Substitutions in a minibinder against a DUF1707 domain

A phenylalanine sits amid the strands of this site, an aromatic patch surrounded by charged side chains. It belongs to the target, a DUF1707 domain-containing protein from an unclassified Olivibacter, and a 67-residue minibinder lays two helices across it. All structures and binding effects here are a prediction model's estimates, not measurements.

Target sequence: MNIKELAKEAQKKGICSPGMKKILQSNDKEALLNYYIEGLDFCMEHDFPSKDYLKTQGGDLLALKGIYIDEDIAPVNNRMLVLLGKCKVHVVANEYSVMDVFVKHDSTVQLYANDHSFVRVDCFDTVNVRIHASGNAKIVVNVYGSAKVAYEKKEKAQIKIINKGKETY

Starting binder: MYKFSINVSGYRFYFEAMNRIQAREKFLDAYQFLVKRGVPEEYLDLLVFERFEEFDDNDEFTFRIRN

The predicted pose of the binder on its target:
Amino acid sequence: MNIKELAKEAQKKGICSPGMKKILQSNDKEALLNYYIEGLDFCMEHDFPSKDYLKTQGGDLLALKGIYIDEDIAPVNNRMLVLLGKCKVHVVANEYSVMDVFVKHDSTVQLYANDHSFVRVDCFDTVNVRIHASGNAKIVVNVYGSAKVAYEKKEKAQIKIINKGKETY
Amino acid sequence: MYKFSINVSGYRFYFEAMNRIQAREKFLDAYQFLVKRGVPEEYLDLLVFERFEEFDDNDEFTFRIRN
Repeated sequence: MNIKELAKEAQKKGICSPGMKKILQSNDKEALLNYYIEGLDFCMEHDFPSKDYLKTQGGDLLALKGIYIDEDIAPVNNRMLVLLGKCKVHVVANEYSVMDVFVKHDSTVQLYANDHSFVRVDCFDTVNVRIHASGNAKIVVNVYGSAKVAYEKKEKAQIKIINKGKETY
Repeated sequence: MYKFSINVSGYRFYFEAMNRIQAREKFLDAYQFLVKRGVPEEYLDLLVFERFEEFDDNDEFTFRIRN
């Protein structure tokens, strides 16, 4: 799929004119990936572009942007994580870290949040999330689709689970 | 353009964002800044979470300008 075909797919899914222009003007893999991040809500909502296209276009750049596809990882204090496909992930947030996590498809996440950290998780599809929170950590989880969330908390940690009752944004 | 606010001890701070992702980033920066400055997380709990959810009625965005 070339850039022109990618732009047509985005148009069918309702991308705005500024977003379309950015896609069509991109001939740099990093620039296109930055546009993916800027429109991540659109991408999560429409499952766009495909995992295979992202792997092909992003290559090693994906990890630099916090994007992981069909991988088992143990990130610590990342600012943003985008977990696609079938990832098995052990996430740590401690100290004063703040984190956004987007997890789709059939991924499994174990989240450990401690100290003064803040983590926001948007989970979709059939993902499973287990949260272990302590210290003064604060976690907000937005649940879409058939995603399942379990948690335990200690000390002054706070966890808010928000069931959205719909498949995506 | 999205507009959002955060309330800290009765003072309201307003932010603008071009999209949901930028708004989430600005919120994370603000949260981290305040907590690092010694604002107790208890003061941020309700306002932060409630502000995020006020945008759900009209779109999927999580911030709303308070009247």

Substitutions are always in the binder, and the partners they touch are the target's. Each variant is built on the working design, the best so far.

The first variant changes arginine 24 to aspartate, tyrosine 31 to aspartate and phenylalanine 52 to methionine. Arg24 forms salt bridges with target Asp100 and Asp122, Tyr31 packs against Phe118 and Lys138, and Phe52 against Arg120. In silico, affinity declines sharply, and no reliable pose emerges. The new carboxylates would face an acidic pair and an aromatic ring, either a plausible cause.

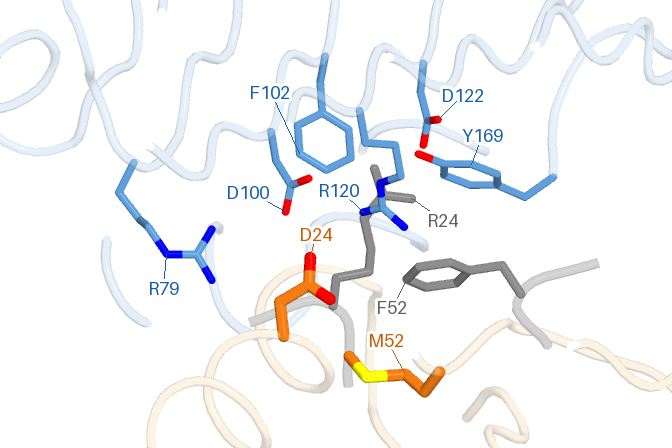
Arginine 24 to aspartate and phenylalanine 52 to methionine near target Asp100, Arg120 and Asp122, with old side chains gray, new ones orange and target residues blue. Throughout, dashed lines are the polar contacts of just the one model drawn; the text counts only contacts that most of the models share.

Next come asparagine 19 to aspartate, tyrosine 31 to asparagine and glutamate 41 to lysine. Asn19, in a loop, grazes target Glu38, Tyr31 covers Phe118, and Glu41 hydrogen-bonds to His116 beside Lys138. The combination seems highly unfavorable to predicted binding. The model cannot place the binder with confidence, perhaps because like charges meet at both 19 and 41, or because the ring at 31 is gone.

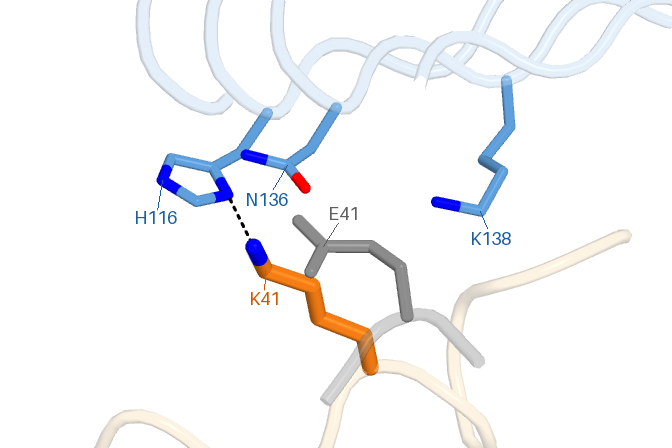
Glutamate 41 to lysine, with target His116, Asn136 and Lys138.

Isoleucine 21 to tyrosine is paired with tyrosine 31 to glutamine. Ile21 rests on target Leu40 and Phe102, and Tyr31 on Phe118. Predicted binding is far worse than the working design's, with no dependable pose. Crowding at 21 is possible, but all the variants so far share a polar, nonaromatic residue at 31.

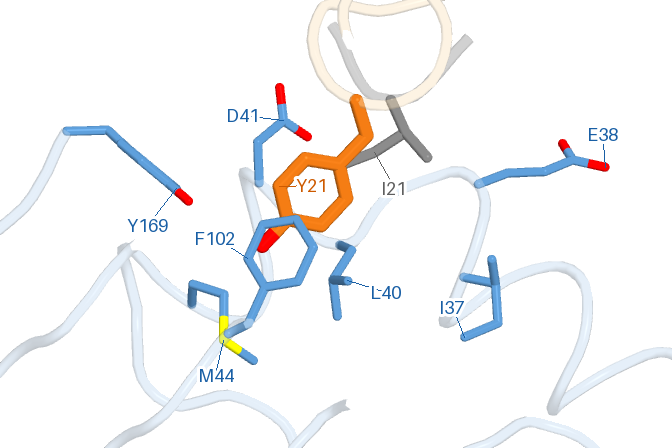
Isoleucine 21 to tyrosine, laid onto the earlier pose, with target Leu40 and Phe102.

Asparagine 19 to tyrosine and glutamate 25 to leucine alter a faint contact with target Glu38 and a backbone hydrogen bond to Arg79. In silico, affinity improves, and both are kept. Tyr19 packs against Glu38, while Leu25 brushes Arg79 and Asp100. Added packing or the removal of an acid near Asp100 could be responsible.

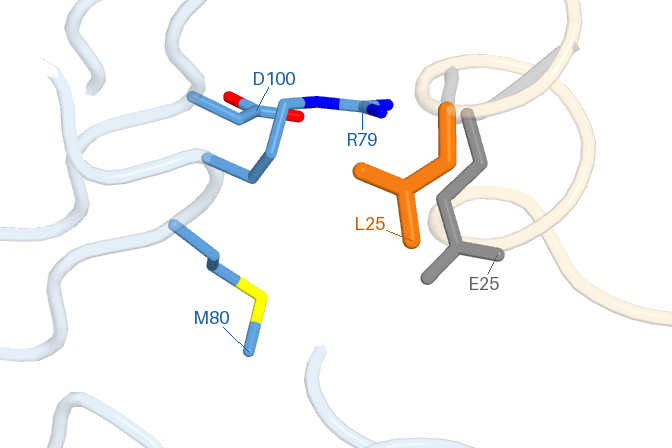
Glutamate 25 to leucine, with target Arg79, Met80 and Asp100.

Another variant combines arginine 24 to glutamate, leucine 28 to phenylalanine and leucine 44 to alanine. Arg24 holds the target's aspartate pair, Leu28 lies over Val98, Met99, Asp100 and Phe118, and Leu44 skims Lys138. The set appears strongly unfavorable to modelled binding. Glu24 pairs with target Arg120, Phe28 leaves Met99 and Asp100, and Ala44 makes no lasting contact. The new salt bridge probably cannot replace those lost, though the other substitutions may contribute.

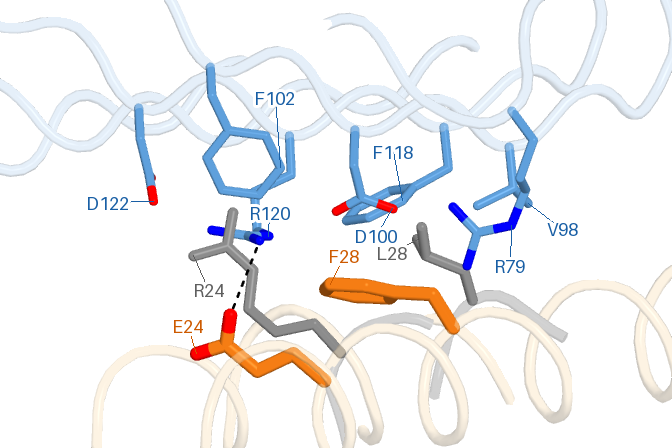
Leucine 28 to phenylalanine and arginine 24 to glutamate, with target Asp100, Phe118, Arg120 and Asp122.

Glutamate 41 to glutamine is tested alone. Glu41 now hydrogen-bonds to target His116, touches Asn136 and pairs with Lys138. Predicted binding is better, and the substitution joins the working design. Gln41 hydrogen-bonds to Lys138, and binder Asp57 gains a salt bridge to Lys164. Binder Asp45 already pairs with Lys138, so another acid may be unnecessary, but the contacts do not fully explain the gain.

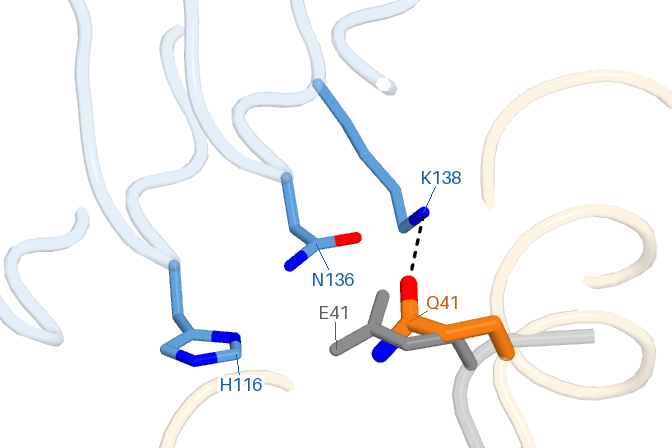
Glutamate 41 to glutamine, with target His116, Asn136 and Lys138.

Arginine 20 to lysine comes with valine 48 to alanine. Arg20 leans on target Asp41 and Tyr169, and Val48 on Phe118 and Lys138. In silico, affinity declines. Lys20 hardly reaches Asp41, Ala48 retains only Phe118, and binder Phe27 loses that ring. Both smaller side chains likely leave the packing thinner.

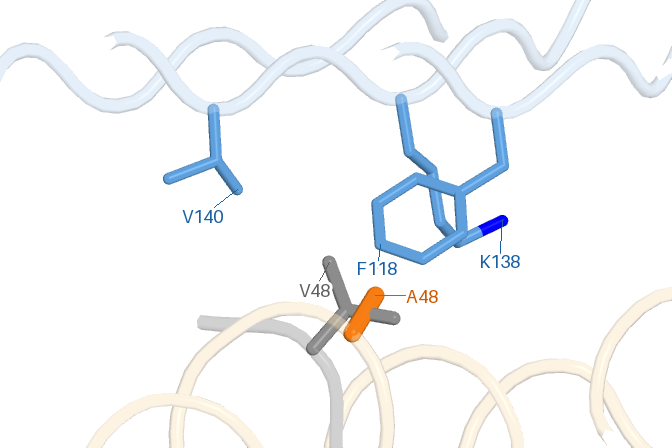
Valine 48 to alanine, with target Phe118, Lys138 and Val140.

Isoleucine 21 to valine shortens a side chain touching target Glu38, Leu40, Met80 and Phe102. It seems inconsequential for predicted binding, and isoleucine stays. Val21 keeps Leu40 and Phe102 while binder Leu25 picks up Met80, which may explain the tolerance.

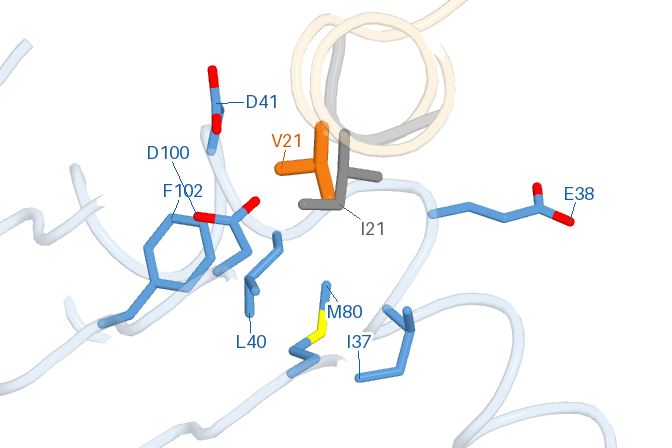
Isoleucine 21 to valine, with target Leu40, Met80 and Phe102.

Isoleucine 21 to lysine puts a charge among those same neighbors. Computed binding is worse than the working design's. Lys21 packs against target Ile37, Leu40, Met80 and Phe102 but forms no salt bridge, so this largely nonpolar patch presumably offers little compensation for its charge.

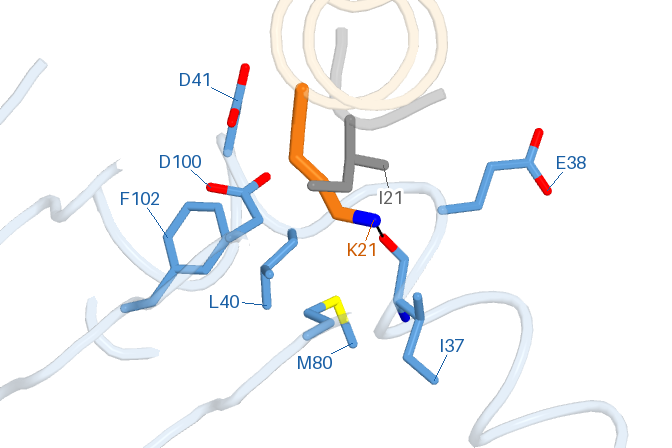
Isoleucine 21 to lysine, with target Ile37, Leu40, Met80 and Phe102.

Tyrosine 31 to phenylalanine, valine 35 to alanine and phenylalanine 52 to methionine follow together. Tyr31 touches target Phe118 and Lys138, Val35 touches Tyr96 and His116, and Phe52 touches Arg120 and Val140. In silico, affinity improves, and all three carry forward. Phe31 keeps both partners, Ala35 keeps Tyr96, and flexible Met52 adds Phe118. Better nonpolar cover for that ring is a plausible reason, though no substitution is isolated.

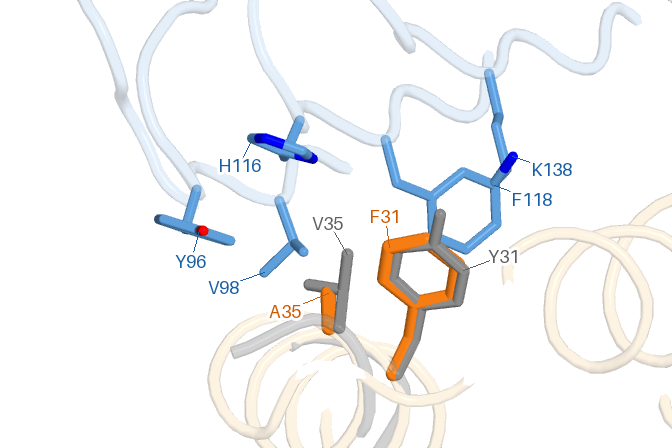
Tyrosine 31 to phenylalanine and valine 35 to alanine, with target Tyr96, His116, Phe118 and Lys138.

Next are leucine 25 to tryptophan, phenylalanine 31 to methionine and glutamate 53 to arginine. Leu25 has a backbone hydrogen bond with target Arg79, Phe31 spans Phe118 and Lys138, and Glu53 pairs with Lys160 and Lys164. The trio seems very unfavorable to predicted binding. Trp25 reaches Ile37 and Met80, Met31 loses Lys138, and Arg53 only grazes Ile162. Reversing the charge beside the lysines is a likely contributor.

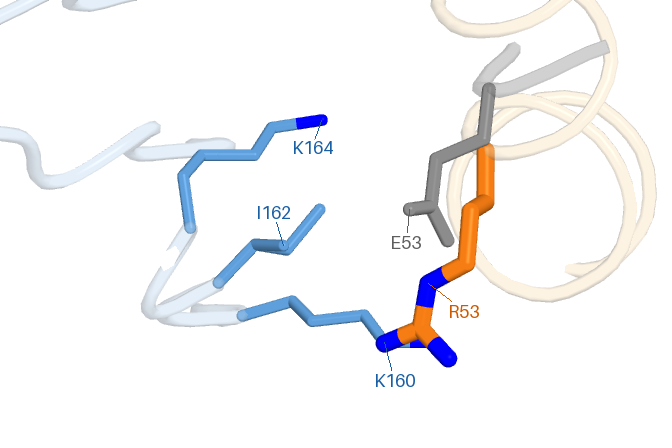
Glutamate 53 to arginine, with target Lys160, Ile162 and Lys164.

Tyrosine 19 to asparagine accompanies phenylalanine 27 to glutamate. Tyr19 hydrogen-bonds to target Lys22 and packs against Glu38, while Phe27 sits on Phe118. Modelled binding is much worse. Asn19 bonds to the backbone of Glu38, and Glu27 forms a salt bridge with Arg120. Again an acid finds that arginine, possibly at too high a cost in aromatic packing.

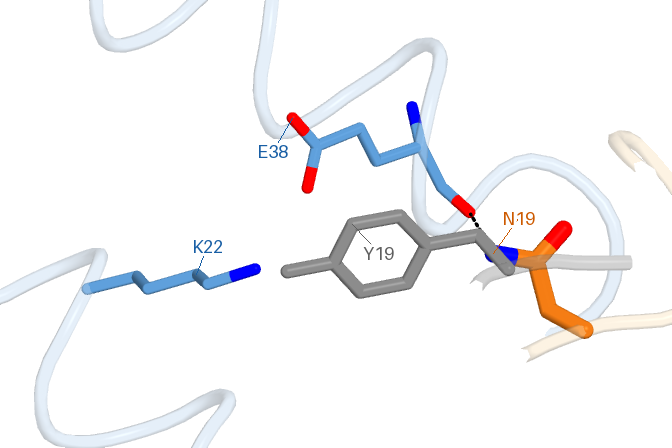
Tyrosine 19 to asparagine, with target Lys22 and Glu38.

Leucine 25 to glutamine and glutamate 53 to alanine alter the residues facing target Arg79 and the Lys160 and Lys164 pair. In silico, affinity declines. Gln25 gains hydrogen bonds to Arg79 and Asp100, but Ala53 scarcely meets Lys160. The lost salt bridges may outweigh the new bonds.

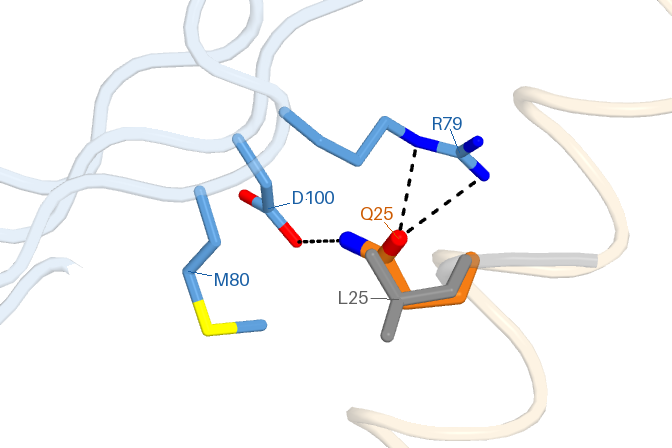
Leucine 25 to glutamine, with target Arg79, Met80 and Asp100.

Tyrosine 19 to asparagine returns with glutamine 41 to glutamate and methionine 52 to isoleucine. Tyr19 contacts target Lys22 and Glu38, Gln41 contacts Asn136 and Lys138, and Met52 contacts Phe118, Arg120 and Val140. Together they seem inconsequential for predicted binding and are not adopted. Asn19 bonds to the Glu38 backbone, Glu41 regains His116 and its Lys138 salt bridge, and Ile52 loses Phe118. Effects may cancel, but tolerance of Asn19 here points toward Glu27 as the earlier liability.

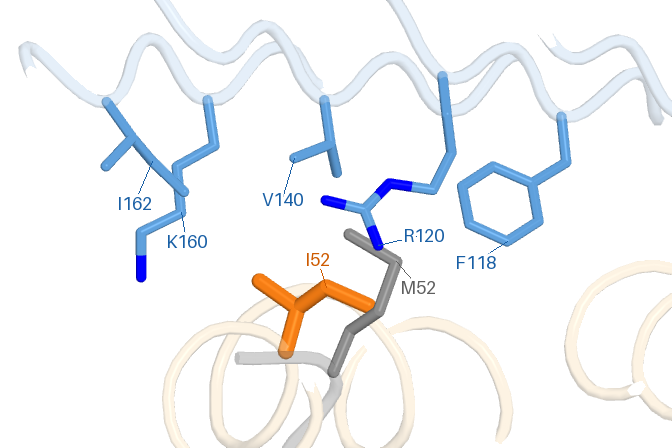
Methionine 52 to isoleucine, with target Phe118, Arg120 and Val140.

Leucine 44 to phenylalanine enlarges a residue that only skims target Lys138. Predicted binding is far worse. Phe44 reaches Phe118, while distant binder residues Tyr19 and Ile21 lose Lys22, Glu38 and Met80. The extra ring may crowd an already covered spot and shift the binder.

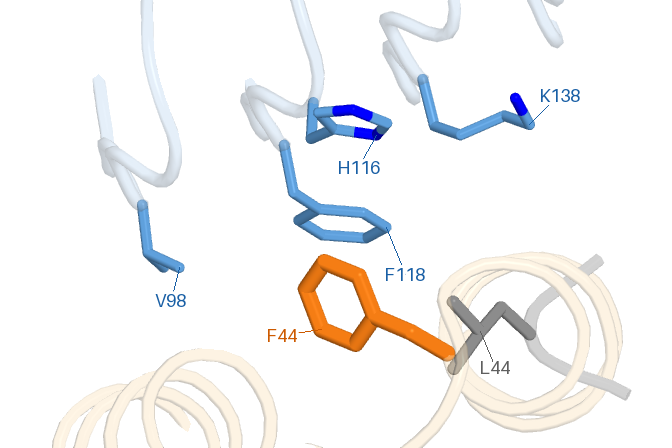
Leucine 44 to phenylalanine, with target His116, Phe118 and Lys138.

Tyrosine 19 to phenylalanine is joined by aspartate 56 to proline. Tyr19 hydrogen-bonds to target Lys22, and Asp56 pairs with Arg120. In silico, affinity falls steeply. Phe19 makes only glancing contacts, and Pro56 none that persist. Since position 19 has tolerated a replacement, the likelier cause is proline, which removes a salt bridge and can distort the helix.

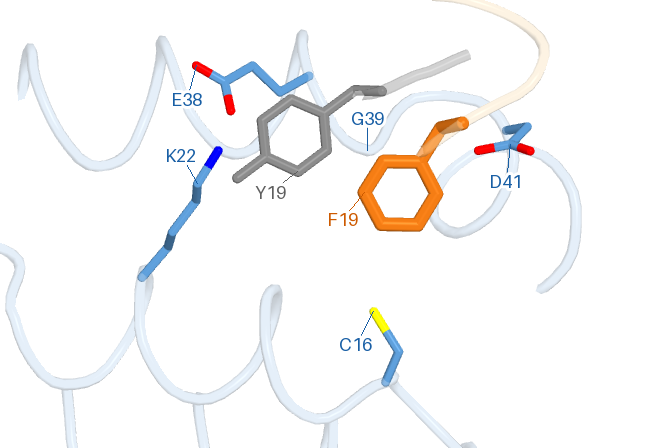
Tyrosine 19 to phenylalanine, with target Lys22, Glu38 and Asp41.

Aspartate 29 to glutamine and phenylalanine 31 to lysine replace a salt bridge to target Arg79 and the ring against Phe118 and Lys138. The pair seems severely unfavorable to predicted binding, and no trustworthy pose results. This fits the other polar replacements at 31, though the lost salt bridge may also matter.

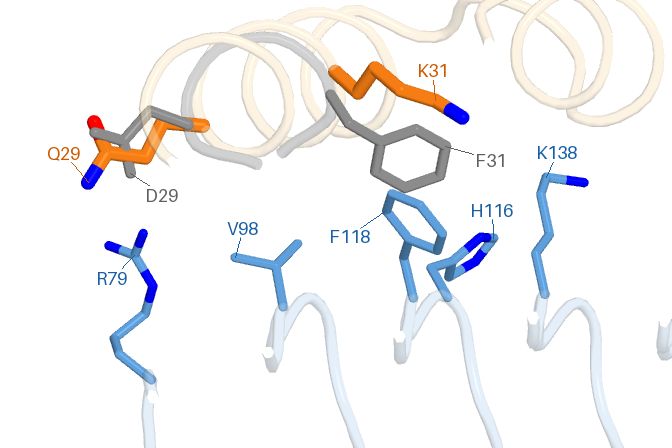
Phenylalanine 31 to lysine and aspartate 29 to glutamine, laid onto the earlier pose, with target Arg79, Phe118 and Lys138.

The best design overall carries Tyr19, Leu25, Phe31, Ala35, Gln41 and Met52. Its interface is confidently modelled, and it is predicted to bind far better than the start.

Final binder: MYKFSINVSGYRFYFEAMYRIQARLKFLDAFQFLAKRGVPQEYLDLLVFERMEEFDDNDEFTFRIRN

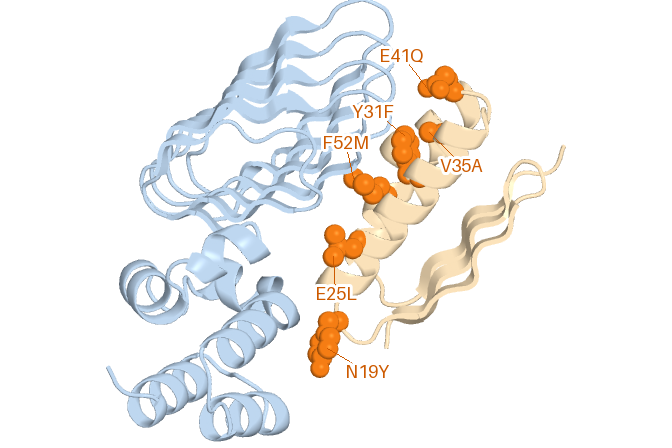
The final complex, target pale blue and binder pale orange, with side chains that differ from the start as orange spheres.

The predictions favor nonpolar cover for target Phe118 from binder Phe27, Leu28, Phe31, Val48 and Met52, with an aromatic ring at 31, and a branched aliphatic residue at 21 against Leu40 and Phe102. Around this core they favor complementary charges: binder Arg24 against Asp100 and Asp122, Asp29 against Arg79, Glu53 against Lys160 and Lys164, and Asp56 against Arg120. Neutral glutamine suits position 41. They disfavor lysine at 21 and phenylalanine at 44 and, on evidence from combined substitutions only, polar replacements at 27 or 31, reversed charges at 24 or 53, and proline at 56.